The target is the DprA winged helix domain-containing protein from Xanthomonas hortorum pv. pelargonii.

Target sequence: MTPRKTDLAVTALQSHRSPLTLLQRRALILADGQRDLATLAQLLGGDAATLVQTLCAMGYLQLGEAGAGAGGIVDSPQFNASQN

Starting minibinder sequence: SNHLSNTGLLVLGLGEIAEEMDKAIKKKDDKGVEKAISGFKNLAPVYIKDAKSPKKRKRALKRLIKTVKKLKKKVSKKNKKKLNKILKIMEKNA

Here is the predicted structure of the unmutated complex.
Amino acid sequence: MTPRKTDLAVTALQSHRSPLTLLQRRALILADGQRDLATLAQLLGGDAATLVQTLCAMGYLQLGEAGAGAGGIVDSPQFNASQN
Amino acid sequence: SNHLSNTGLLVLGLGEIAEEMDKAIKKKDDKGVEKAISGFKNLAPVYIKDAKSPKKRKRALKRLIKTVKKLKKKVSKKNKKKLNKILKIMEKNA
């Protein structure tokens, strides 16, 4: 499990409108899909689980399965374009 | 869209921690200063490892070194020692 920041998070990190705390910003900066929860906790100086859970709920993080990248993203439009 | 790279975001984060440290110094918030130093200690090696462009890394580290040296003048002897360890790592890689 290797949390990865969403495009929404990257935009929020570069905007002054987002009410992210400094610790939340640091967590998002570090969450590039290559660091598991234990590594994030070490780098953030404490427990990362609640922080990651909160950021996921805000739409700023997503959890990767194997940490290697983009698999299994569900395209959410009602638009099912698979062939008949 | 045109976003900062992951290493660009790390430089942004290091700058934010330096600002956090400066604010804590001005408020005489010793715990805040120690937390900021710890944050910098943890994040700076990540930047150094991830920064693959020697030219960009050197430029960013030189700016950060200048900032940390200024802050070091304003902190306790204990915290000066912690910042000196961080400075050694950055200077070695700049």

All structures and outcomes described here were computed, and none was measured in an experiment.

The first design changed the binder's H to L at position 3, L to F at position 9 and E to M at position 20. H3 had rested on target V10, L9 had nestled among target K5, L13 and I29, and E20 had touched target L22 while forming a salt bridge with R26. The result was predicted to bind far worse than the starting parent sequence. No reliable binding arrangement emerged, so crowding by the new ring and loss of the charge pair were only possible explanations.

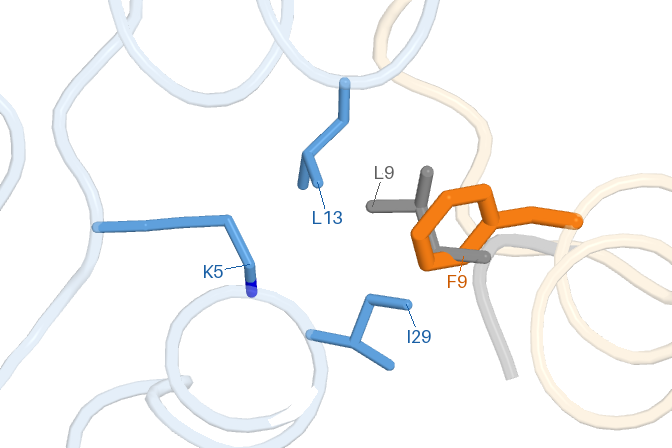
L to F at position 9, overlaid on the parent pose, with the old side chain gray, the new one orange and target K5, L13 and I29 blue. Here and below, any dashes link polar atoms that lie close in one sampled model; only those that persist from model to model count as bonds in the text.

Next came L to F at position 4 and E to V at position 20. The binder's loop residue L4 had lain against target Q14, hydrogen bonding to it through the backbone, while E20 had paired with target R26. This design underperformed badly in silico and could not be placed with confidence. Valine cannot complement arginine's charge and is less comfortable in a helix, either of which may have contributed.

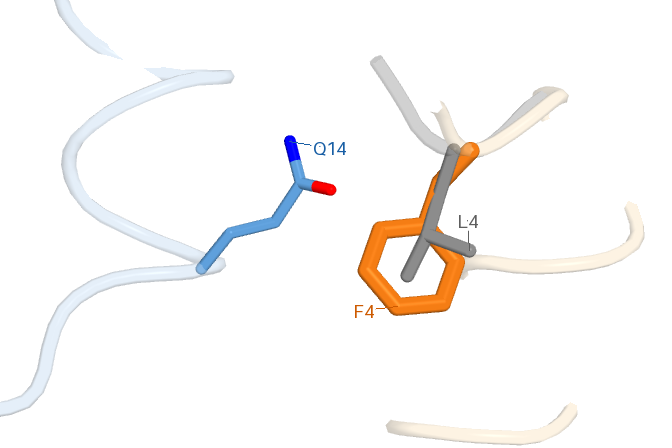
L to F at position 4 beside target Q14, overlaid on the parent pose.

Another design combined H to S at position 3, L to A at position 4, L to E at position 12 and E to L at position 20. H3 and L4 had met target V10 and Q14, L12 had grazed target L13 and R25, and E20 had reached target L22 and R26. Predicted binding was much worse, with no dependable pose. The smaller loop residues may have given up packing just as the helix lost a salt bridge.

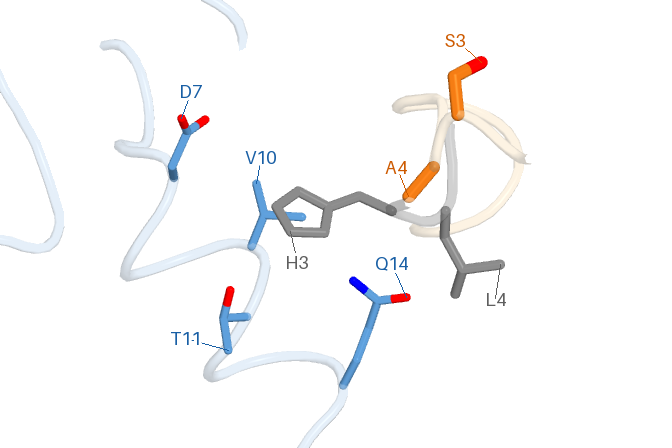
H to S at position 3 and L to A at position 4 near target V10 and Q14, overlaid on the parent pose.

L to I at position 9 was paired with N to H at position 42. L9 had contacted target K5, L13 and I29, and N42 had leaned on target L43 and hydrogen bonded to its backbone. The pair underperformed by a wide margin in silico. I9 no longer reached target L13, H42 kept the packing without the hydrogen bond, and binder L4 lost its bond to target Q14. Isoleucine branches closer to the backbone than leucine, which may have shortened its reach.

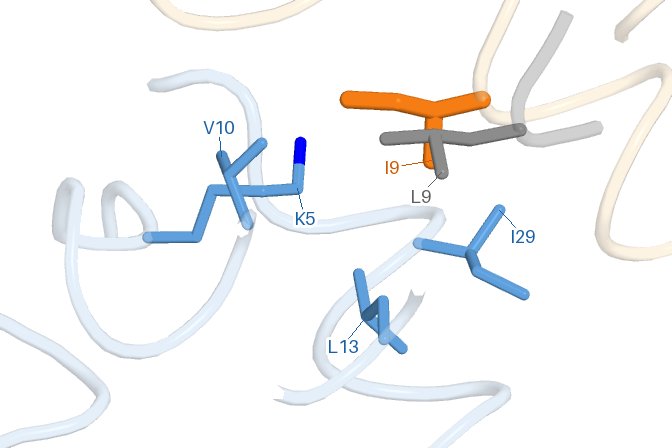
L to I at position 9 among target K5, V10, L13 and I29.

The following substitutions were I to R at position 17, L to F at position 43 and V to N at position 46. I17 had lain along target R26, the binder's L43 against target L30, and V46 against target L30 and L43. This version was predicted to bind far worse, and its placement was uncertain. Plausibly, one arginine repelled the other, while a bulky ring and a polar amide fitted the leucine patch poorly.

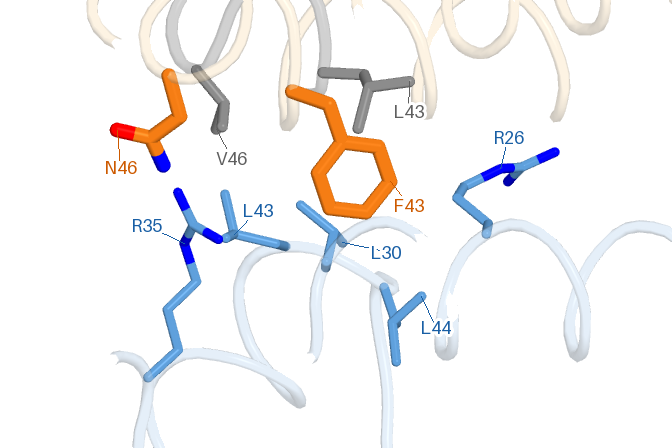
V to N at position 46 and L to F at position 43 near target L30 and L43, overlaid on the parent pose.

One design brought together L to A at position 4, N to H at position 6, E to M at position 20 and L to F at position 43. The original residues had engaged target Q14, K5, the L22 and R26 pair, and L30, respectively. In silico it fell far below the parent sequence. With so many contacts altered and no trustworthy complex, the cause could not be narrowed down.

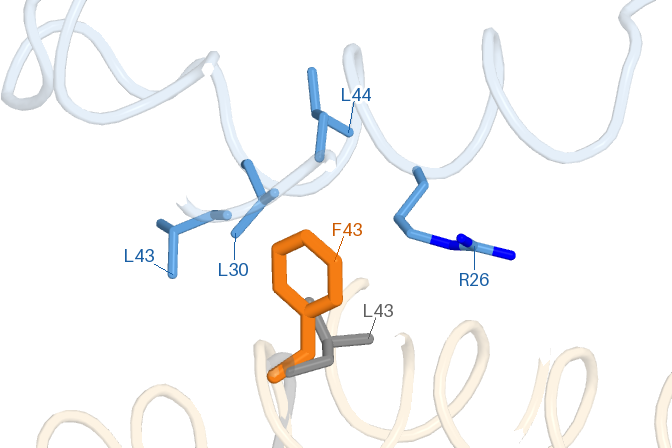
L to F at binder position 43 near target R26 and L30, overlaid on the parent pose.

H to T at position 3 and L to W at position 10 replaced residues that had sat against target V10 and I29, respectively. Much worse binding was predicted, and no clear pose was found. Tryptophan is hydrophobic like leucine, but its rigid double ring may have been too large for the space.

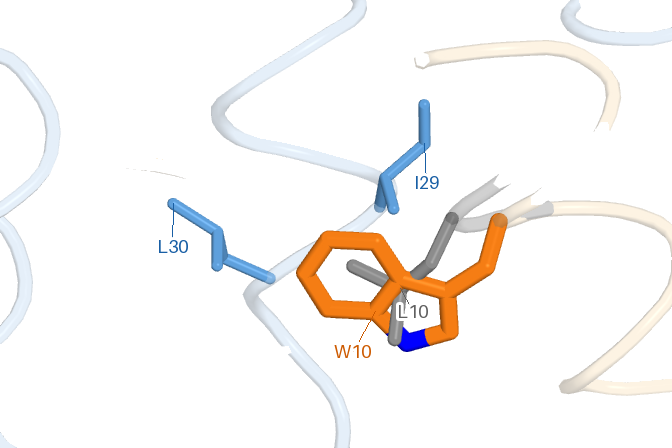
L to W at position 10 beside target I29 and L30.

L to S at position 4 came with N to R at position 6. L4 had rested on target Q14, and N6 had hydrogen bonded to target K5. The design heavily underperformed in silico. R6 formed a salt bridge with target D32, but S4 made no lasting contact and binder H3 left target V10. The new charge pair apparently could not make up for a disengaged loop.

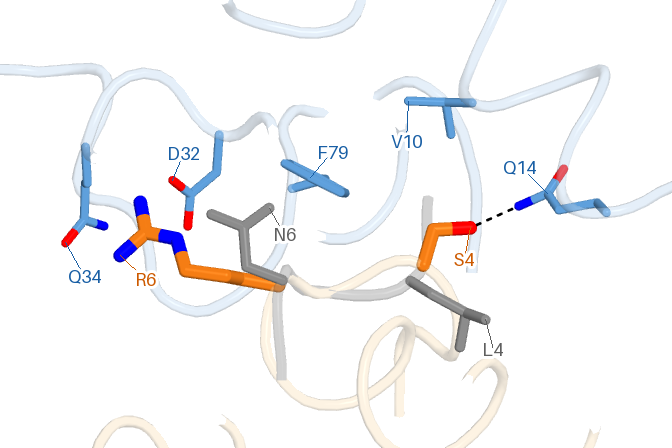
N to R at position 6 and L to S at position 4 near target V10, Q14 and D32, with the parent overlaid on the new pose.

Within the binder's first helix, a design changed L to F at position 10, E to P at position 16 and E to I at position 20. L10 had touched target I29, while the glutamates had paired with target R25 and R26. It was predicted to bind much worse and yielded no convincing complex. Losing both acids probably hurt, and proline, which lacks a backbone NH, may also have distorted the helix.

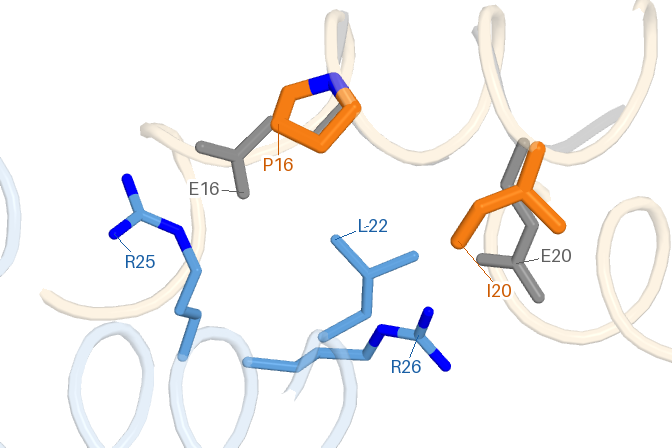
E to P at position 16 and E to I at position 20 near target L22, R25 and R26, overlaid on the parent pose.

The next combination was N to D at position 6, I to T at position 17, D to E at position 50 and V to A at position 68. N6 had bonded to target K5, I17 had touched target R26, D50 had paired with target R35, and V68 had no regular partner. Predicted binding was essentially unchanged, so the parent sequence stayed.

D6 formed a salt bridge with target K5 and E50 kept the one to R35, though both sat near the target's like-charged D32. Target R26 only brushed T17 and lost its bridge to E20, but gained contacts with binder N42 and L43. These gains and losses may have cancelled.

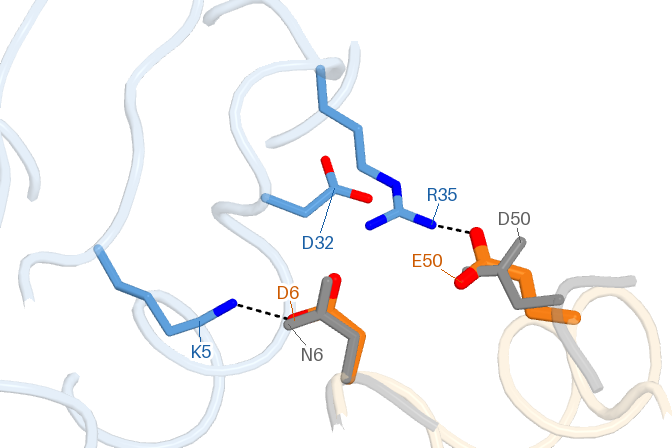
N to D at position 6 and D to E at position 50 with target K5, D32 and R35.

H to L at position 3, L to T at position 4 and N to S at position 42 altered the binder's contacts with target V10, Q14 and L43, respectively. The computed result was far worse binding. Neither new loop residue held on to the target, S42 only skimmed target R26 and L43, and binder E20 lost its salt bridge. Serine may have been too short to reach the backbone that asparagine had bonded to.

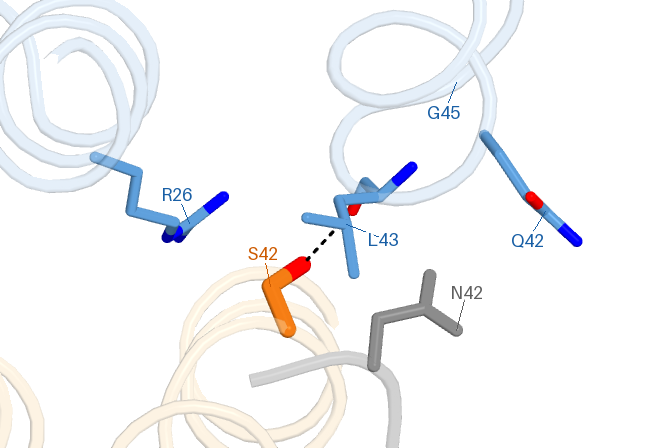
N to S at position 42 near target R26 and L43.

A further design carried G to E at position 8, N to Q at position 42 and E to K at position 91. Only N42 had consistently touched the target, at L43. This one underperformed in silico. Binder Q42 still lay against target L43 but hydrogen bonded to target R26 instead of the backbone, and binder I17 lost its packing there. Glutamine's extra carbon may have carried the amide away from its original partner.

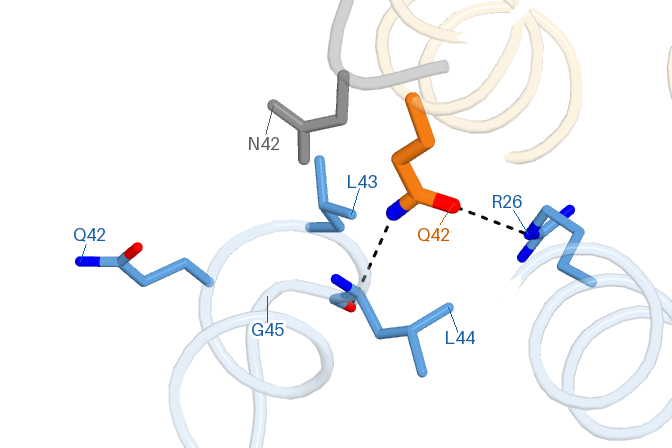
N to Q at position 42 near target R26, L43 and L44.

E to V at position 16 was tried with L to V at position 43. E16 had lain against target R25 in a salt bridge, and the binder's L43 had met target L30. Binding was predicted to be far worse, with the pose unresolved. One valine removed a complementary charge, and the other may have left a gap in the hydrophobic packing.

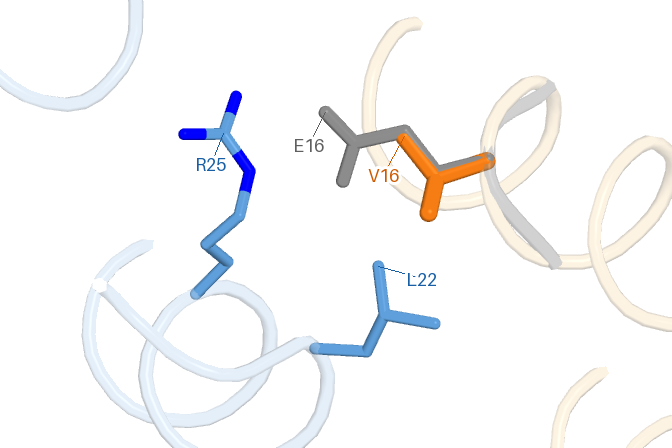
E to V at position 16 near target L22 and R25, overlaid on the parent pose.

Then came H to Y at position 3 and E to D at positions 16 and 20, whose target partners had included V10, R25 and R26, respectively. The design underperformed severely in silico. Y3 had no persistent contact, D16 kept the bridge to target R25 but lost the packing, and D20 touched target L22 without bridging to R26. This suggested that length mattered as well as charge, although the tyrosine could also have been responsible.

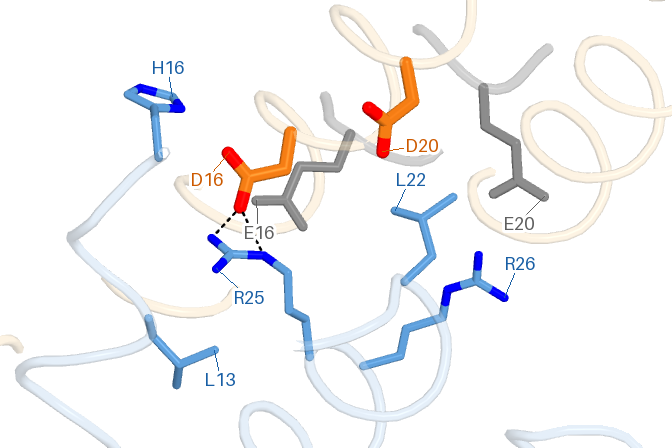
E to D at positions 16 and 20 facing target L22, R25 and R26.

In the binder's second helix, V to T at position 33 accompanied G to Q at position 39. V33 had made no sustained contact, and G39 had only grazed target R26. This design was predicted to bind better and became the parent sequence. Q39 lightly touched target R26, L43 and L44, while T33 stayed clear. Elsewhere, binder N2 engaged target D7, V10 and T11, as H3 lost its packing on V10 and binder L4 and N6 lost their hydrogen bonds. Glutamine may have filled empty space or steadied the helix, but neither substitution was tested alone.

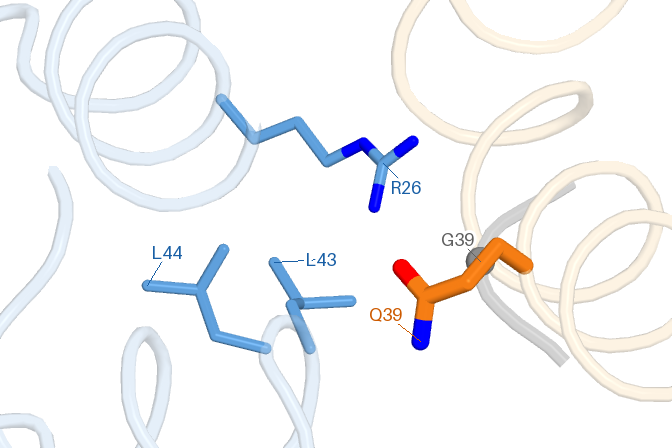
G to Q at position 39 near target R26, L43 and L44.

That parent received N to Y at position 2, L to I at position 4, E to R at position 16 and E to D at position 20. N2 had hydrogen bonded to target T11 and the D7 backbone, L4 had touched target L13, and the glutamates had bridged to target R25 and R26. Far worse binding was predicted, without a credible pose. An arginine facing target R25 probably turned attraction into repulsion.

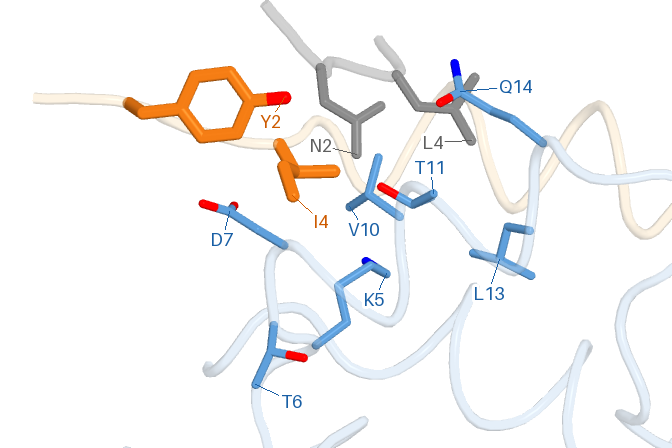
N to Y at position 2 and L to I at position 4 near target D7, T11 and L13, overlaid on the parent pose.

N to D at position 6, G to E at position 8, K to S at position 78 and E to K at position 91 all replaced residues without stable target contacts in this parent. The design outperformed it in silico, and all four substitutions were carried forward. None of the new residues held a contact either. Binder L4 gained packing on target V10, while N2 and H3 each gave up an interaction. The contacts did not explain the improvement.

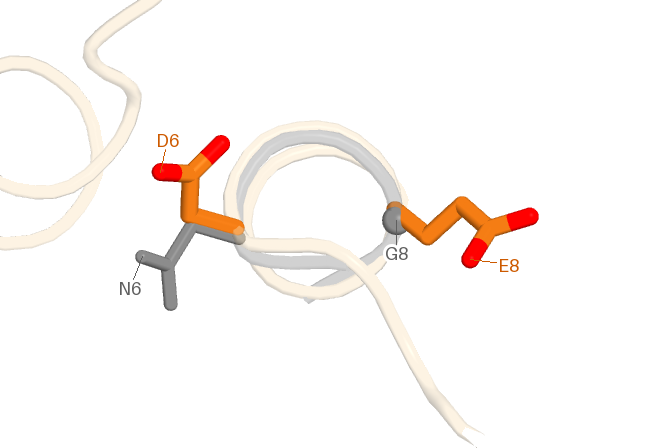
N to D at position 6 and G to E at position 8, with no target residue close enough to draw.

Another set was H to F at position 3, L to F at position 12 and I to P at position 17. H3 had brushed target V10 and Q14, L12 had pressed against target L13 and I29, and I17 had skimmed target R26. It was predicted to bind much worse. F3 moved to target R4, F12 to target Q14, and binder L9 lost target I29. The rings, the proline or both may have shifted how the helix sat.

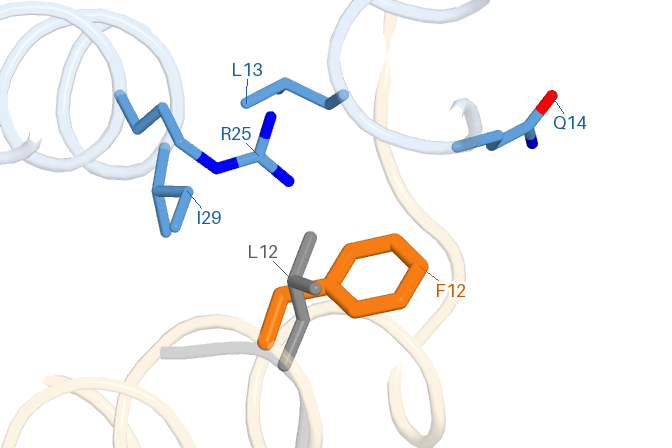
L to F at position 12 among target L13, Q14, R25 and I29.

I to T at position 17 was combined with P to I at position 45 and I to V at position 86. I17 had made only glancing contact with target R26, and the other two had no consistent partners. This design outperformed the parent sequence in silico and replaced it. T17 hydrogen bonded to target R26, while I45 and V86 remained off the interface. Binder H3 engaged target V10 and T11, and L4 traded packing on target V10 and L13 for its backbone bond to Q14. Threonine at position 17 had appeared earlier without that hydrogen bond or a net gain, so any benefit may have depended on context, perhaps a more regular second helix without proline.

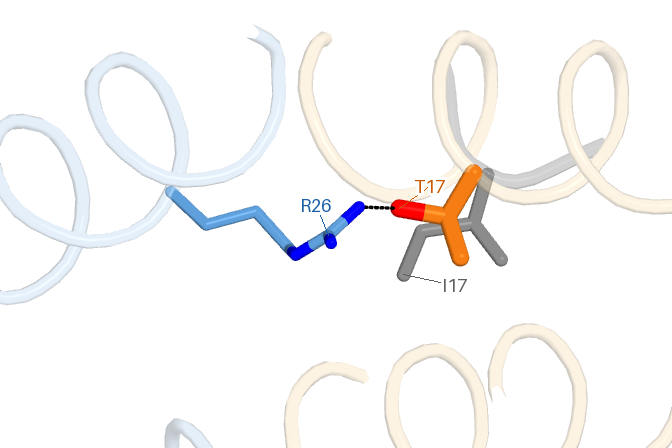
I to T at position 17 beside target R26.

That design was the best overall, with a confidently modelled interface, and was predicted to bind far better than the starting minibinder.

Final sequence: SNHLSDTELLVLGLGETAEEMDKAIKKKDDKGTEKAISQFKNLAIVYIKDAKSPKKRKRALKRLIKTVKKLKKKVSKSNKKKLNKVLKIMKKNA

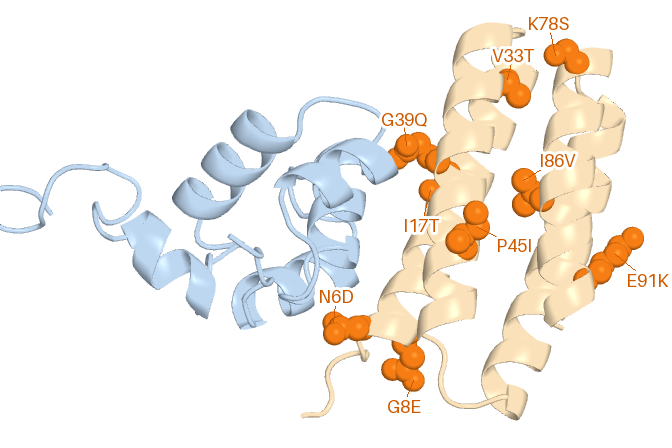
The final complex, with the target pale blue, the binder pale orange and side chains that differ from the start shown as orange spheres.

The predictions favored a binder with aliphatic side chains at the center of the interface: L9 against target K5, L13 and I29, L10 against target I29, and the binder's L43 and V46 against target L30. Around them, acids met the target's positive charges, with binder E16, E20, D50 and D6 pairing with target R25, R26, R35 and K5, respectively. Glutamate appeared preferable at positions 16 and 20, whereas position 50 seemed to accept either acid.

Hydrogen bonds completed the favored interface. Binder T17 and Q39 bonded to target R26, and the amides of Q39 and N42 reached the target backbone around L43. In the loop, binder H3 lay on target D7 and V10 and bonded to T11, while L4 held target Q14.

The predictions disfavored aromatic rings in place of the interface leucines, proline in the first helix, arginine facing target R25 or R26, and replacement of binder H3, L4, E16, E20 or N42. Because every design changed several residues at once, these preferences remained inferences from recurring patterns. The designs that gained in silico kept the aliphatic center and both glutamates intact, and made their changes at the edge of the interface or away from it.